Researcher: The target is a SnoaL-like polyketide cyclase from Actinomycetota.

Target sequence: MEDTVTPGTSTGTSTPSSDREAATALVTSWLNLWNGDYAIAEKIISESNRVHAAMFDGGDGSAVGGVSGMVSFVTQMRSLSSDLVFSIEVGPIIDGDHVVVRWVAKGHYGGGMPGAGAAVGTALAFRGVDILRVADGQVVEYWLNADTLDLMAQLQVGAS

Starting minibinder: SEEERAFRRLSPRQQRLARRFVRRADRALDAAEASGSPELMALFWFAFQFNADFLGLRLEALPDANVDAAERFVRGFKERVDRRVDAFLAR

Co-folded model of the target and the binder:
């Protein structure tokens, strides 16, 4: 099949290499967000983005609005460690418009967890998985799971 | 309390969401307290921080939202929960 150039180029055809490159670039920006570059959220997070996490209202959290919801998530995760650094441990794994990364977050405890026995400055390393659905260079859906019990153990919650 | 005063100023749709949320959060808090476990209370508190912030954003996004009341409600709700968590963990 010959290449057809300029007017009449049809919509929506990407190569797998181009899709992978776009997803990899988005994951880099995603990590920049989690590492405290909050300004990037307006570029990479869709206004229609939905965040899936267990919610007290019995829902999956899908109703939280895009950019504001993501910034809130990142702010809360970083509240316990101002020098927290997220990096990829496994992935990205890319299948169609879904991207999965297993991350590790390392830093030092800054205080603020009720019941923690760990001293301020205690080293932290905890892990989780992000599942992203991506459209037009933006995150449109996000599913989070994190090893919260491991984090509590490192913070020595309940140690007497 | 600011939580109670602010709740009365919420729109009917905001009140319905807030009431459902508070009921479920208070049940989880009660269960963590009854367990006697500092670990379960700390896990509750950590999850609660995310949930309370999302409640605030949700309340403000509803049609005809009273935004000032939503902000005051969430602040008062967080303060009440924080007091119970702190009291439990001080034991």
């Amino acid at each position: 099949m010959e290449d057809t150039v300029t007017p009449g180029t049809s919509t929506g055809t990407s190569t797998p290499s181009s899709d992978r490159e776009a997803a990899t670039a988005l994951v880099t920006s995603w990590l920049n967000l989690w590492n405290g570059d909050y300004a990037i959220a307006e570029k990479i997070i869709s206004e229609s983005n939905r965040v899936h996490a267990a919610m007290f209202d019995g829902g999956d959290g899908s109703a939280v609005g895009g950019v504001s919801g993501m910034v809130s998530f990142v702010t809360q995760m970083r509240s316990l460690s101002s020098d927290l650094v997220f990096s990829i441990e496994v992935g990205p794994i890319i299948d169609g418009d879904h991207v999965v990364v297993r991350w590790v977050a390392k830093g030092h405890y800054g205080g603020g967890m009720p019941g923690a026995g760990a001293a301020v400055g205690t080293a932290l390393a905890f892990r989780g998985v992000d599942i992203l659905r991506v459209a037009d260079g933006q995150v449109v859906e996000y599913w989070l799971n994190a090893d919260t019990l491991d984090l509590m153990a490192q913070l020595q919650v309940g140690a007497s | 309390s600011e939580e109670e005063r602010a709740f009365r100023r919420l729109s009917p749709r905001q009140q319905r969401l807030a009431r459902r949320f508070v009921r479920r959060a208070d049940r989880a808090l009660d269960a963590a307290e009854a367990s006697g476990s500092p670990e379960l209370m700390a896990l509750f508190w950590f999850a609660f921080q995310f949930n309370a912030d999302f409640l605030g954003l949700r309340l403000e996004a509803l049609p005809d939202a009273n935004v000032d009341a939503a902000e005051r409600f969430v602040r008062g709700f967080k303060e009440r929960v924080d007091r119970r968590v702190d009291a439990f963990l001080a034991r």

Modeller: All the structures and outcomes here are computed predictions about the interface, not measurements.

Researcher: The first trial changes the binder's Leu89 to Phe, in helix 4. What happens?

Modeller: Computed binding goes up, and this becomes the best design so far. Both side chains rest against Pro114 and Gly115 in a target loop. With the partners unchanged, the gain may come from fit: a flat aromatic ring can lie along a proline ring and the exposed backbone of a glycine better than branched leucine can.

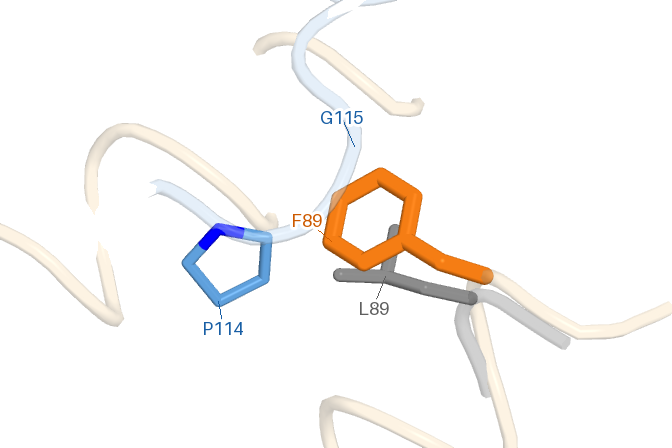
Leu89 to Phe, with the old side chain in gray, the new one in orange and the target's Pro114 and Gly115 in blue. Throughout, dashed lines are the polar contacts of just the one model drawn; the description keeps to bonds found in a majority of the models.

Researcher: What about Phe50 to Ile, in helix 3?

Modeller: It ranks about the same, so Phe50 stays. The ring touches Phe73, Gln76 and Met77 on a target helix, while isoleucine misses Met77. The binder's Phe46 picks up Met77 but leaves the target's Thr148 and Leu151, and the binder's Arg20 loses a salt bridge to target Asp57. A smaller hydrophobic residue seems tolerable here, with some rearrangement.

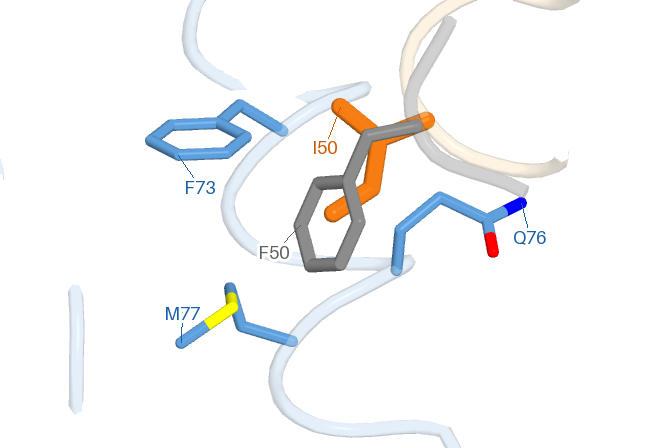
Phe50 to Ile, beside the target's Phe73, Gln76 and Met77.

Researcher: In helix 2, how does Arg24 to Lys fare?

Modeller: Computed binding holds level, and Arg24 is retained. Either residue lies against the target's Phe56 and Asp57 and hydrogen-bonds to the Asp57 backbone, so one long, positive side chain apparently substitutes for the other. The binder's Arg20 again loses its salt bridge.

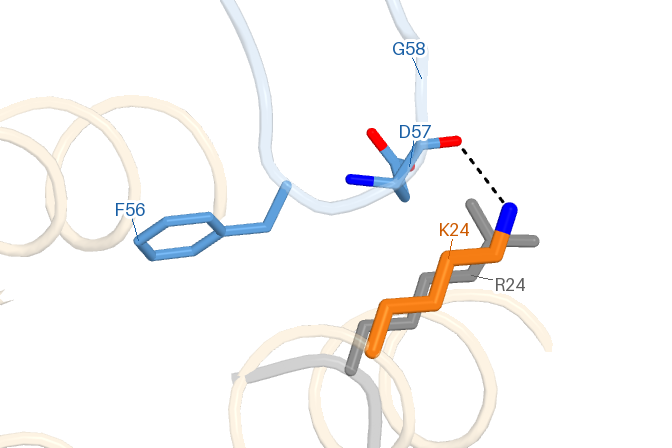
Arg24 to Lys, with the target's Phe56, Asp57 and Gly58.

Researcher: And Asp53 to Asn, in helix 3?

Modeller: That ranks higher and is carried forward. Asparagine keeps the hydrogen bond to the target's Gln76, though it loses aspartate's other contact with that residue. The binder's Gln49 now meets Gln76 and its Phe46 reaches target Met77, while its Arg20 salt bridge disappears. A neutral amide may suit this spot because it costs less to withdraw from water than a charged carboxylate.

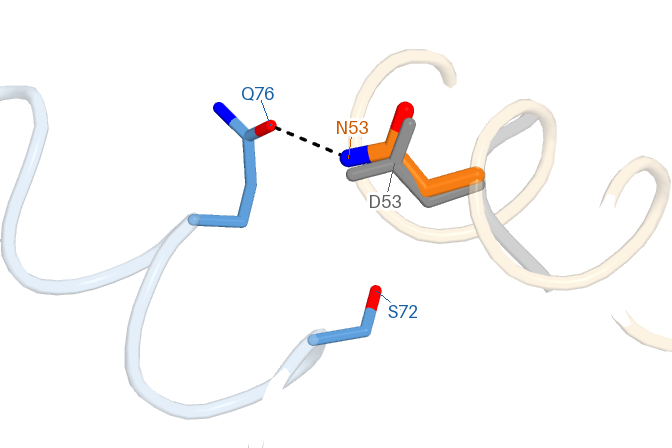
Asp53 to Asn, near the target's Ser72 and Gln76.

Researcher: What does Phe89 to Leu do on that design?

Modeller: Computed binding goes down, so Phe89 remains. Leucine still touches the target's Pro114 and Gly115. This reversal agrees with the first trial and supports the idea that a ring fits that loop better.

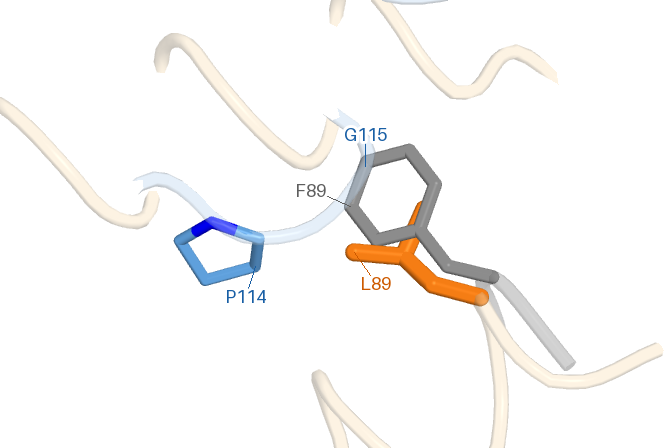
Phe89 to Leu, next to the target's Pro114 and Gly115.

Researcher: How about Ala31 to Glu, in helix 2?

Modeller: The design ranks higher, and Glu31 joins the best design so far. Neither residue has a steady contact with the target, so the contacts don't explain the gain.

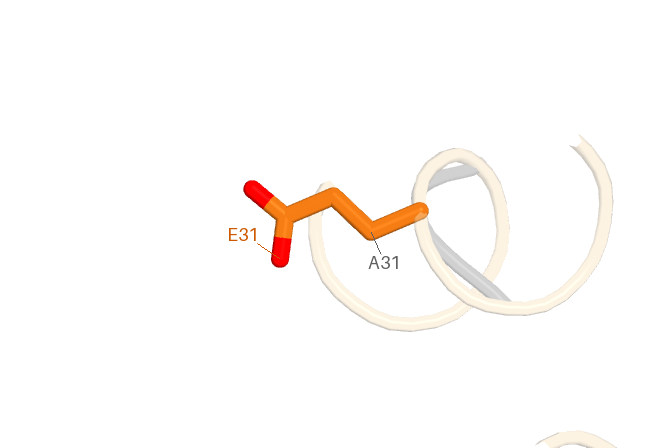
Ala31 to Glu, with no target residue close enough to be drawn.

Researcher: Suppose Arg24 to Thr and Phe50 to Ile come together.

Modeller: Computed binding falls sharply, and neither is kept. Threonine still touches the target's Phe56 but loses arginine's contact and backbone hydrogen bond with Asp57. Isoleucine again misses target Met77, and the binder's Phe46 leaves Thr148 and Leu151, although its Arg58 gains target Ala63. Ile50 alone is neutral on an earlier design, which casts suspicion on Thr24 or on weakening both patches at once, but this trial cannot separate those explanations.

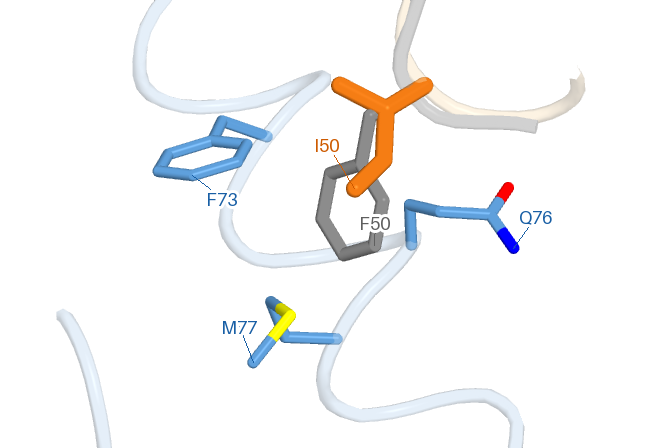
Phe50 to Ile, one of the paired mutations, with the target's Phe73, Gln76 and Met77.

Researcher: What comes of Gln49 to Asn, in helix 3?

Modeller: It ranks lower, leaving Gln49 in place. Glutamine rests against the target's Gln76, whereas asparagine hardly reaches it. The amide is the same but the chain is a carbon shorter, so length is probably what matters.

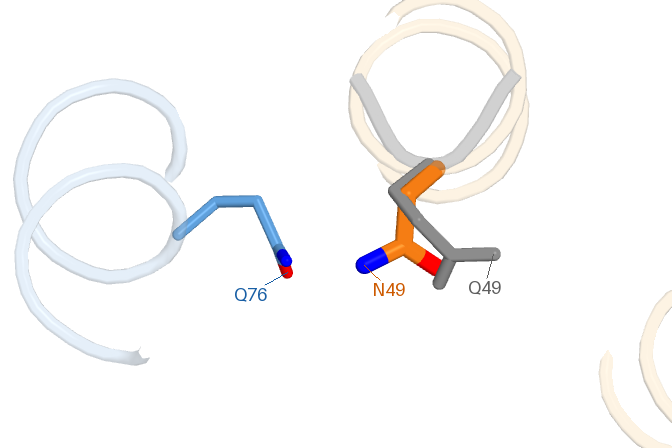
Gln49 to Asn, beside the target's Gln76.

Researcher: And Phe50 to Trp together with Phe89 to Tyr?

Modeller: That pair ranks far lower, so both phenylalanines stay. Tryptophan keeps the target's Phe73 and Met77, loses Gln76, and adds contact with Ala53 and a hydrogen bond to the Ala54 backbone. Tyrosine still sits on target Pro114 and Gly115, and the binder's Arg58 leaves target Val64. The larger ring may crowd its site, or the tyrosine hydroxyl may be poorly accommodated; neither mutation is isolated. A new hydrogen bond doesn't guarantee better computed binding.

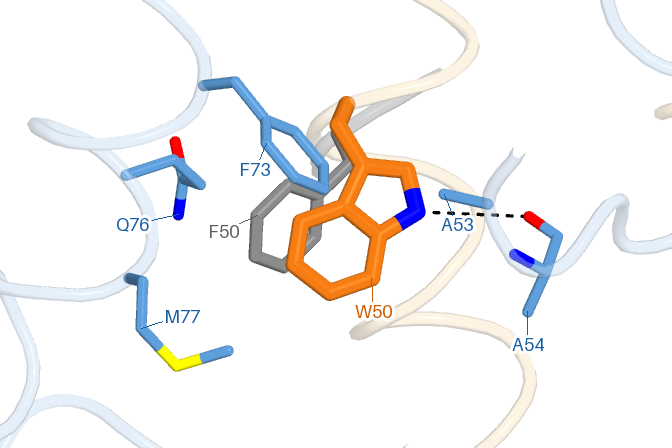
Phe50 to Trp, one of the paired mutations, among the target's Ala53, Ala54, Phe73, Gln76 and Met77.

Researcher: What about Ala42 to Ser with Phe54 to Gly, both in helix 3?

Modeller: The ranking hardly moves, and the pair is set aside. Serine keeps the contact with target Val157 and adds a hydrogen bond to the Pro114 backbone. Glycine gives up the ring's contacts with the target's Met55, Gly69 and Phe73, and only grazes Val64. Meanwhile, the binder's Arg24 trades its packing against target Asp57 for a salt bridge, its Arg58 loses one there, and its Ala28 reaches target Phe56. Gains may offset losses, so this doesn't show that Phe54 is dispensable.

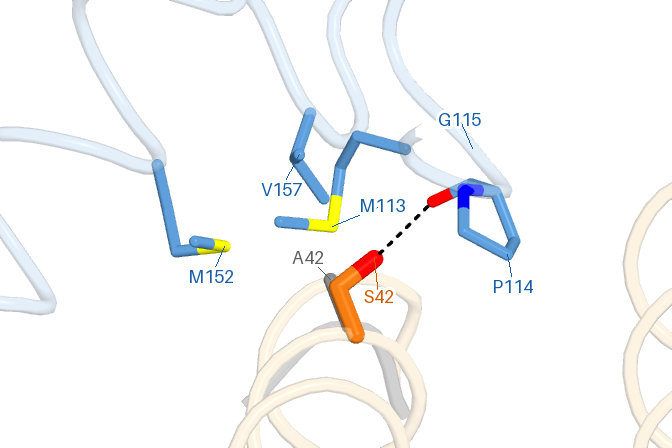
Ala42 to Ser, one of the paired mutations, with the target's Met113, Pro114, Gly115, Met152 and Val157.

Researcher: How does Arg58 to Tyr do, further along helix 3?

Modeller: Computed binding drops, and Arg58 is retained. In the best design so far, arginine forms a salt bridge with the target's Asp57 and touches Val64. Tyrosine touches Ala63 and Val64 but has no positive charge, and the added contact probably doesn't repay that loss beside an acidic loop.

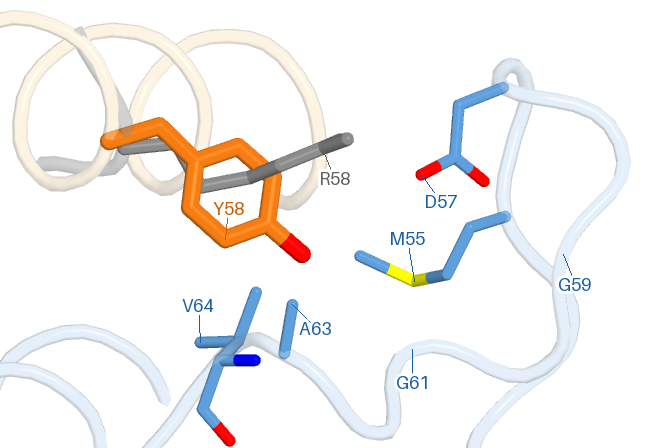
Arg58 to Tyr, with target residues including Asp57, Ala63 and Val64.

Researcher: Take Ala47 to Gln and Asn51 to Gly, in the middle of that helix.

Modeller: Together they raise computed binding, and both are carried forward. Alanine touches only the target's Phe56, while glutamine spans Ala54, Met55 and Phe56. Glycine loses asparagine's hydrogen bonds to the Ala54 and Phe56 backbone and just brushes Met55. Elsewhere, the binder's Arg24 switches to a salt bridge with target Asp57, its Ala28 meets Phe56, and its Leu43 leaves target Leu149 and Met152. The mutated positions are a helical turn apart, so glycine may make room for glutamine, but the credit belongs to the pair.

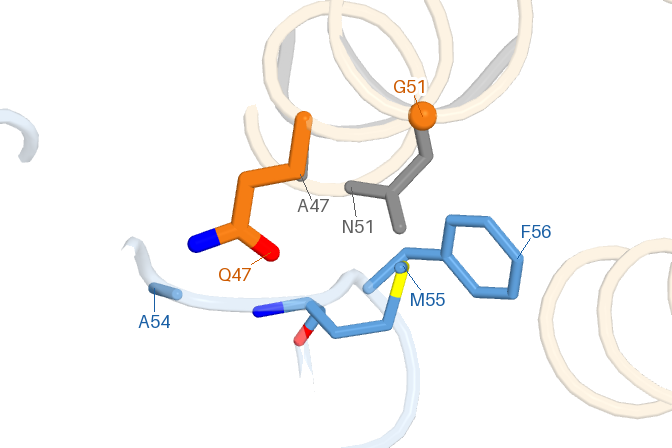
Ala47 to Gln and Asn51 to Gly, beside the target's Ala54, Met55 and Phe56.

Researcher: What happens with Trp45 to Leu, also in helix 3?

Modeller: The design ranks lower, so Trp45 stays. Tryptophan covers the target's Met113 and Pro114, but leucine reaches only Pro114, and the binder's Arg24 slips off target Phe56. New contacts from the binder's Pro38 and Phe46, to target Val157 and Leu151 respectively, apparently don't compensate. As at binder position 89, this loop seems to prefer a broad ring.

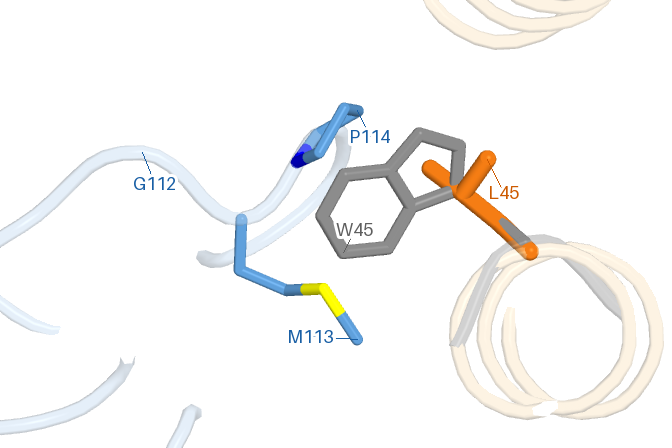
Trp45 to Leu, near the target's Gly112, Met113 and Pro114.

Researcher: And Gln47 to Phe with Phe48 to Ile?

Modeller: Computed binding is essentially unchanged, and neither is adopted. Phe47 touches the target's Ala54 and Phe56 but loses Met55, while Ile48 keeps the contact with Phe56. Other contacts shift both ways: the binder's Phe50 picks up Met55, for example, and its Arg24 loses the salt bridge. The target's Phe56 may accept more than one arrangement of side chains around it.

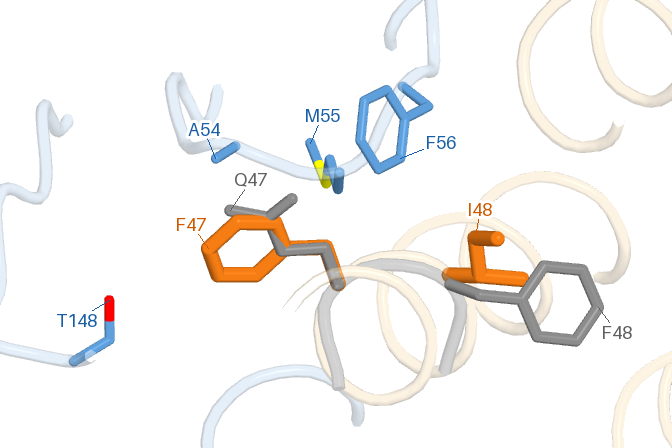
Gln47 to Phe and Phe48 to Ile, with the target's Ala54, Met55, Phe56 and Thr148.

Researcher: What does Arg24 to Ala do?

Modeller: It ranks level with the best design so far, which keeps Arg24. Alanine still touches the target's Phe56 but cannot form the salt bridge to Asp57. The binder's Arg20, Phe21 and Phe54 gain contacts along that loop, while its Ala25 and Gln47 lose some. The salt bridge seems optional here, so a shorter side chain at position 24 is not, by itself, a convincing explanation for the fall with Thr24 and Ile50.

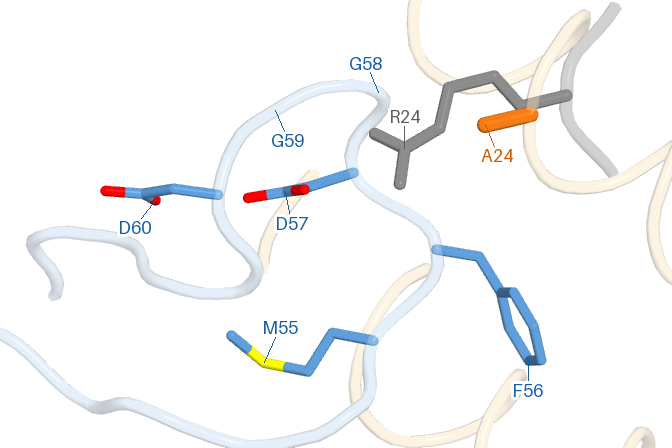
Arg24 to Ala, beside the target's residues Met55 through Asp60.

Researcher: How about Phe46 to Tyr, in helix 3?

Modeller: There is no real change in computed binding, so Phe46 remains. Both rings sit among the target's Leu80, Met113, Thr148 and Met152, and tyrosine exchanges Met77 for Leu151. This mostly hydrophobic patch seems to tolerate the hydroxyl without rewarding it.

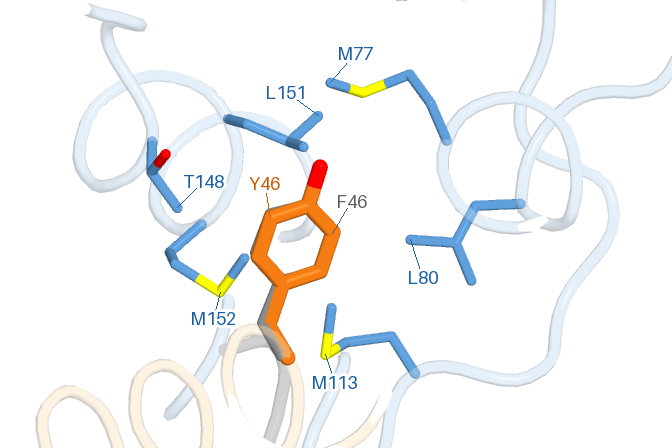
Phe46 to Tyr, among the target's Met77, Leu80, Met113, Thr148, Leu151 and Met152.

Researcher: And Phe50 to Asn?

Modeller: Computed binding goes down, and Phe50 is kept. Asparagine touches the target's Phe73 and Gln76 but misses Met77, and the binder's Asn53 loses its hydrogen bond to Gln76. Isoleucine alone also misses Met77 without a penalty, so the likelier causes are a polar group against a hydrophobic surface and the lost neighbouring bond.

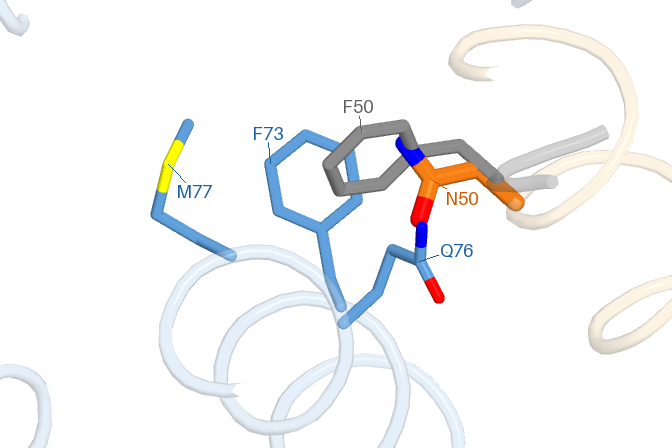
Phe50 to Asn, with the target's Phe73, Gln76 and Met77.

Researcher: Which design is best overall?

Modeller: The one combining Ala31 to Glu, Ala47 to Gln, Asn51 to Gly, Asp53 to Asn and Leu89 to Phe. It ranks far higher than the start, and its interface is predicted with confidence.

Its sequence: SEEERAFRRLSPRQQRLARRFVRRADRALDEAEASGSPELMALFWFQFQFGANFLGLRLEALPDANVDAAERFVRGFKERVDRRVDAFFAR

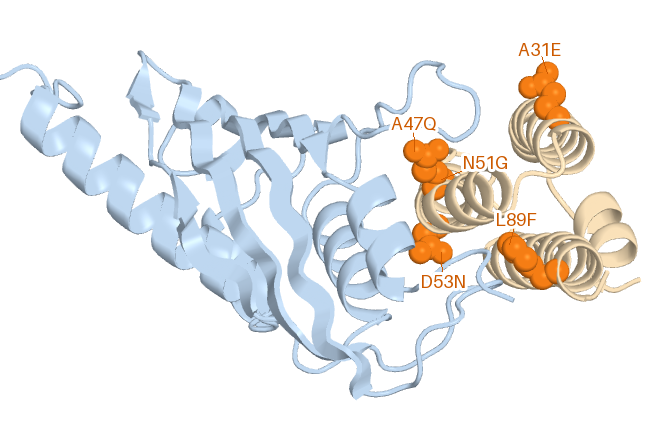
The whole final complex, with the target in pale blue, the binder in pale orange and the side chains that differ from the start as orange spheres.

Researcher: So what does this target want from a binder?

Modeller: The predictions favor a largely hydrophobic face on helix 3. The binder's Phe46 sits among the target's Met77, Leu80, Met113 and Met152, and tyrosine does about as well. The binder's Phe50 and Phe54 meet target Phe73, with position 50 best kept hydrophobic. Against the target's Pro114 loop, they favor aromatic rings, Trp45 and Phe89.

The target's Phe56 is surrounded by the binder's Phe21, Ala25, Ala28, Phe44 and Phe48, and Gln47 paired with Gly51 is favored beside it. Binder position 24 accepts arginine, lysine or alanine. Near target Gln76, the predictions prefer neutral amides, Asn53 and the longer Gln49. They also prefer Arg58 to tyrosine, and Glu31 to alanine, though no contact explains the latter.

They argue against leucine at binder positions 45 or 89 and asparagine at 49 or 50, and most strongly against pairing Thr24 with Ile50 or Trp50 with Tyr89.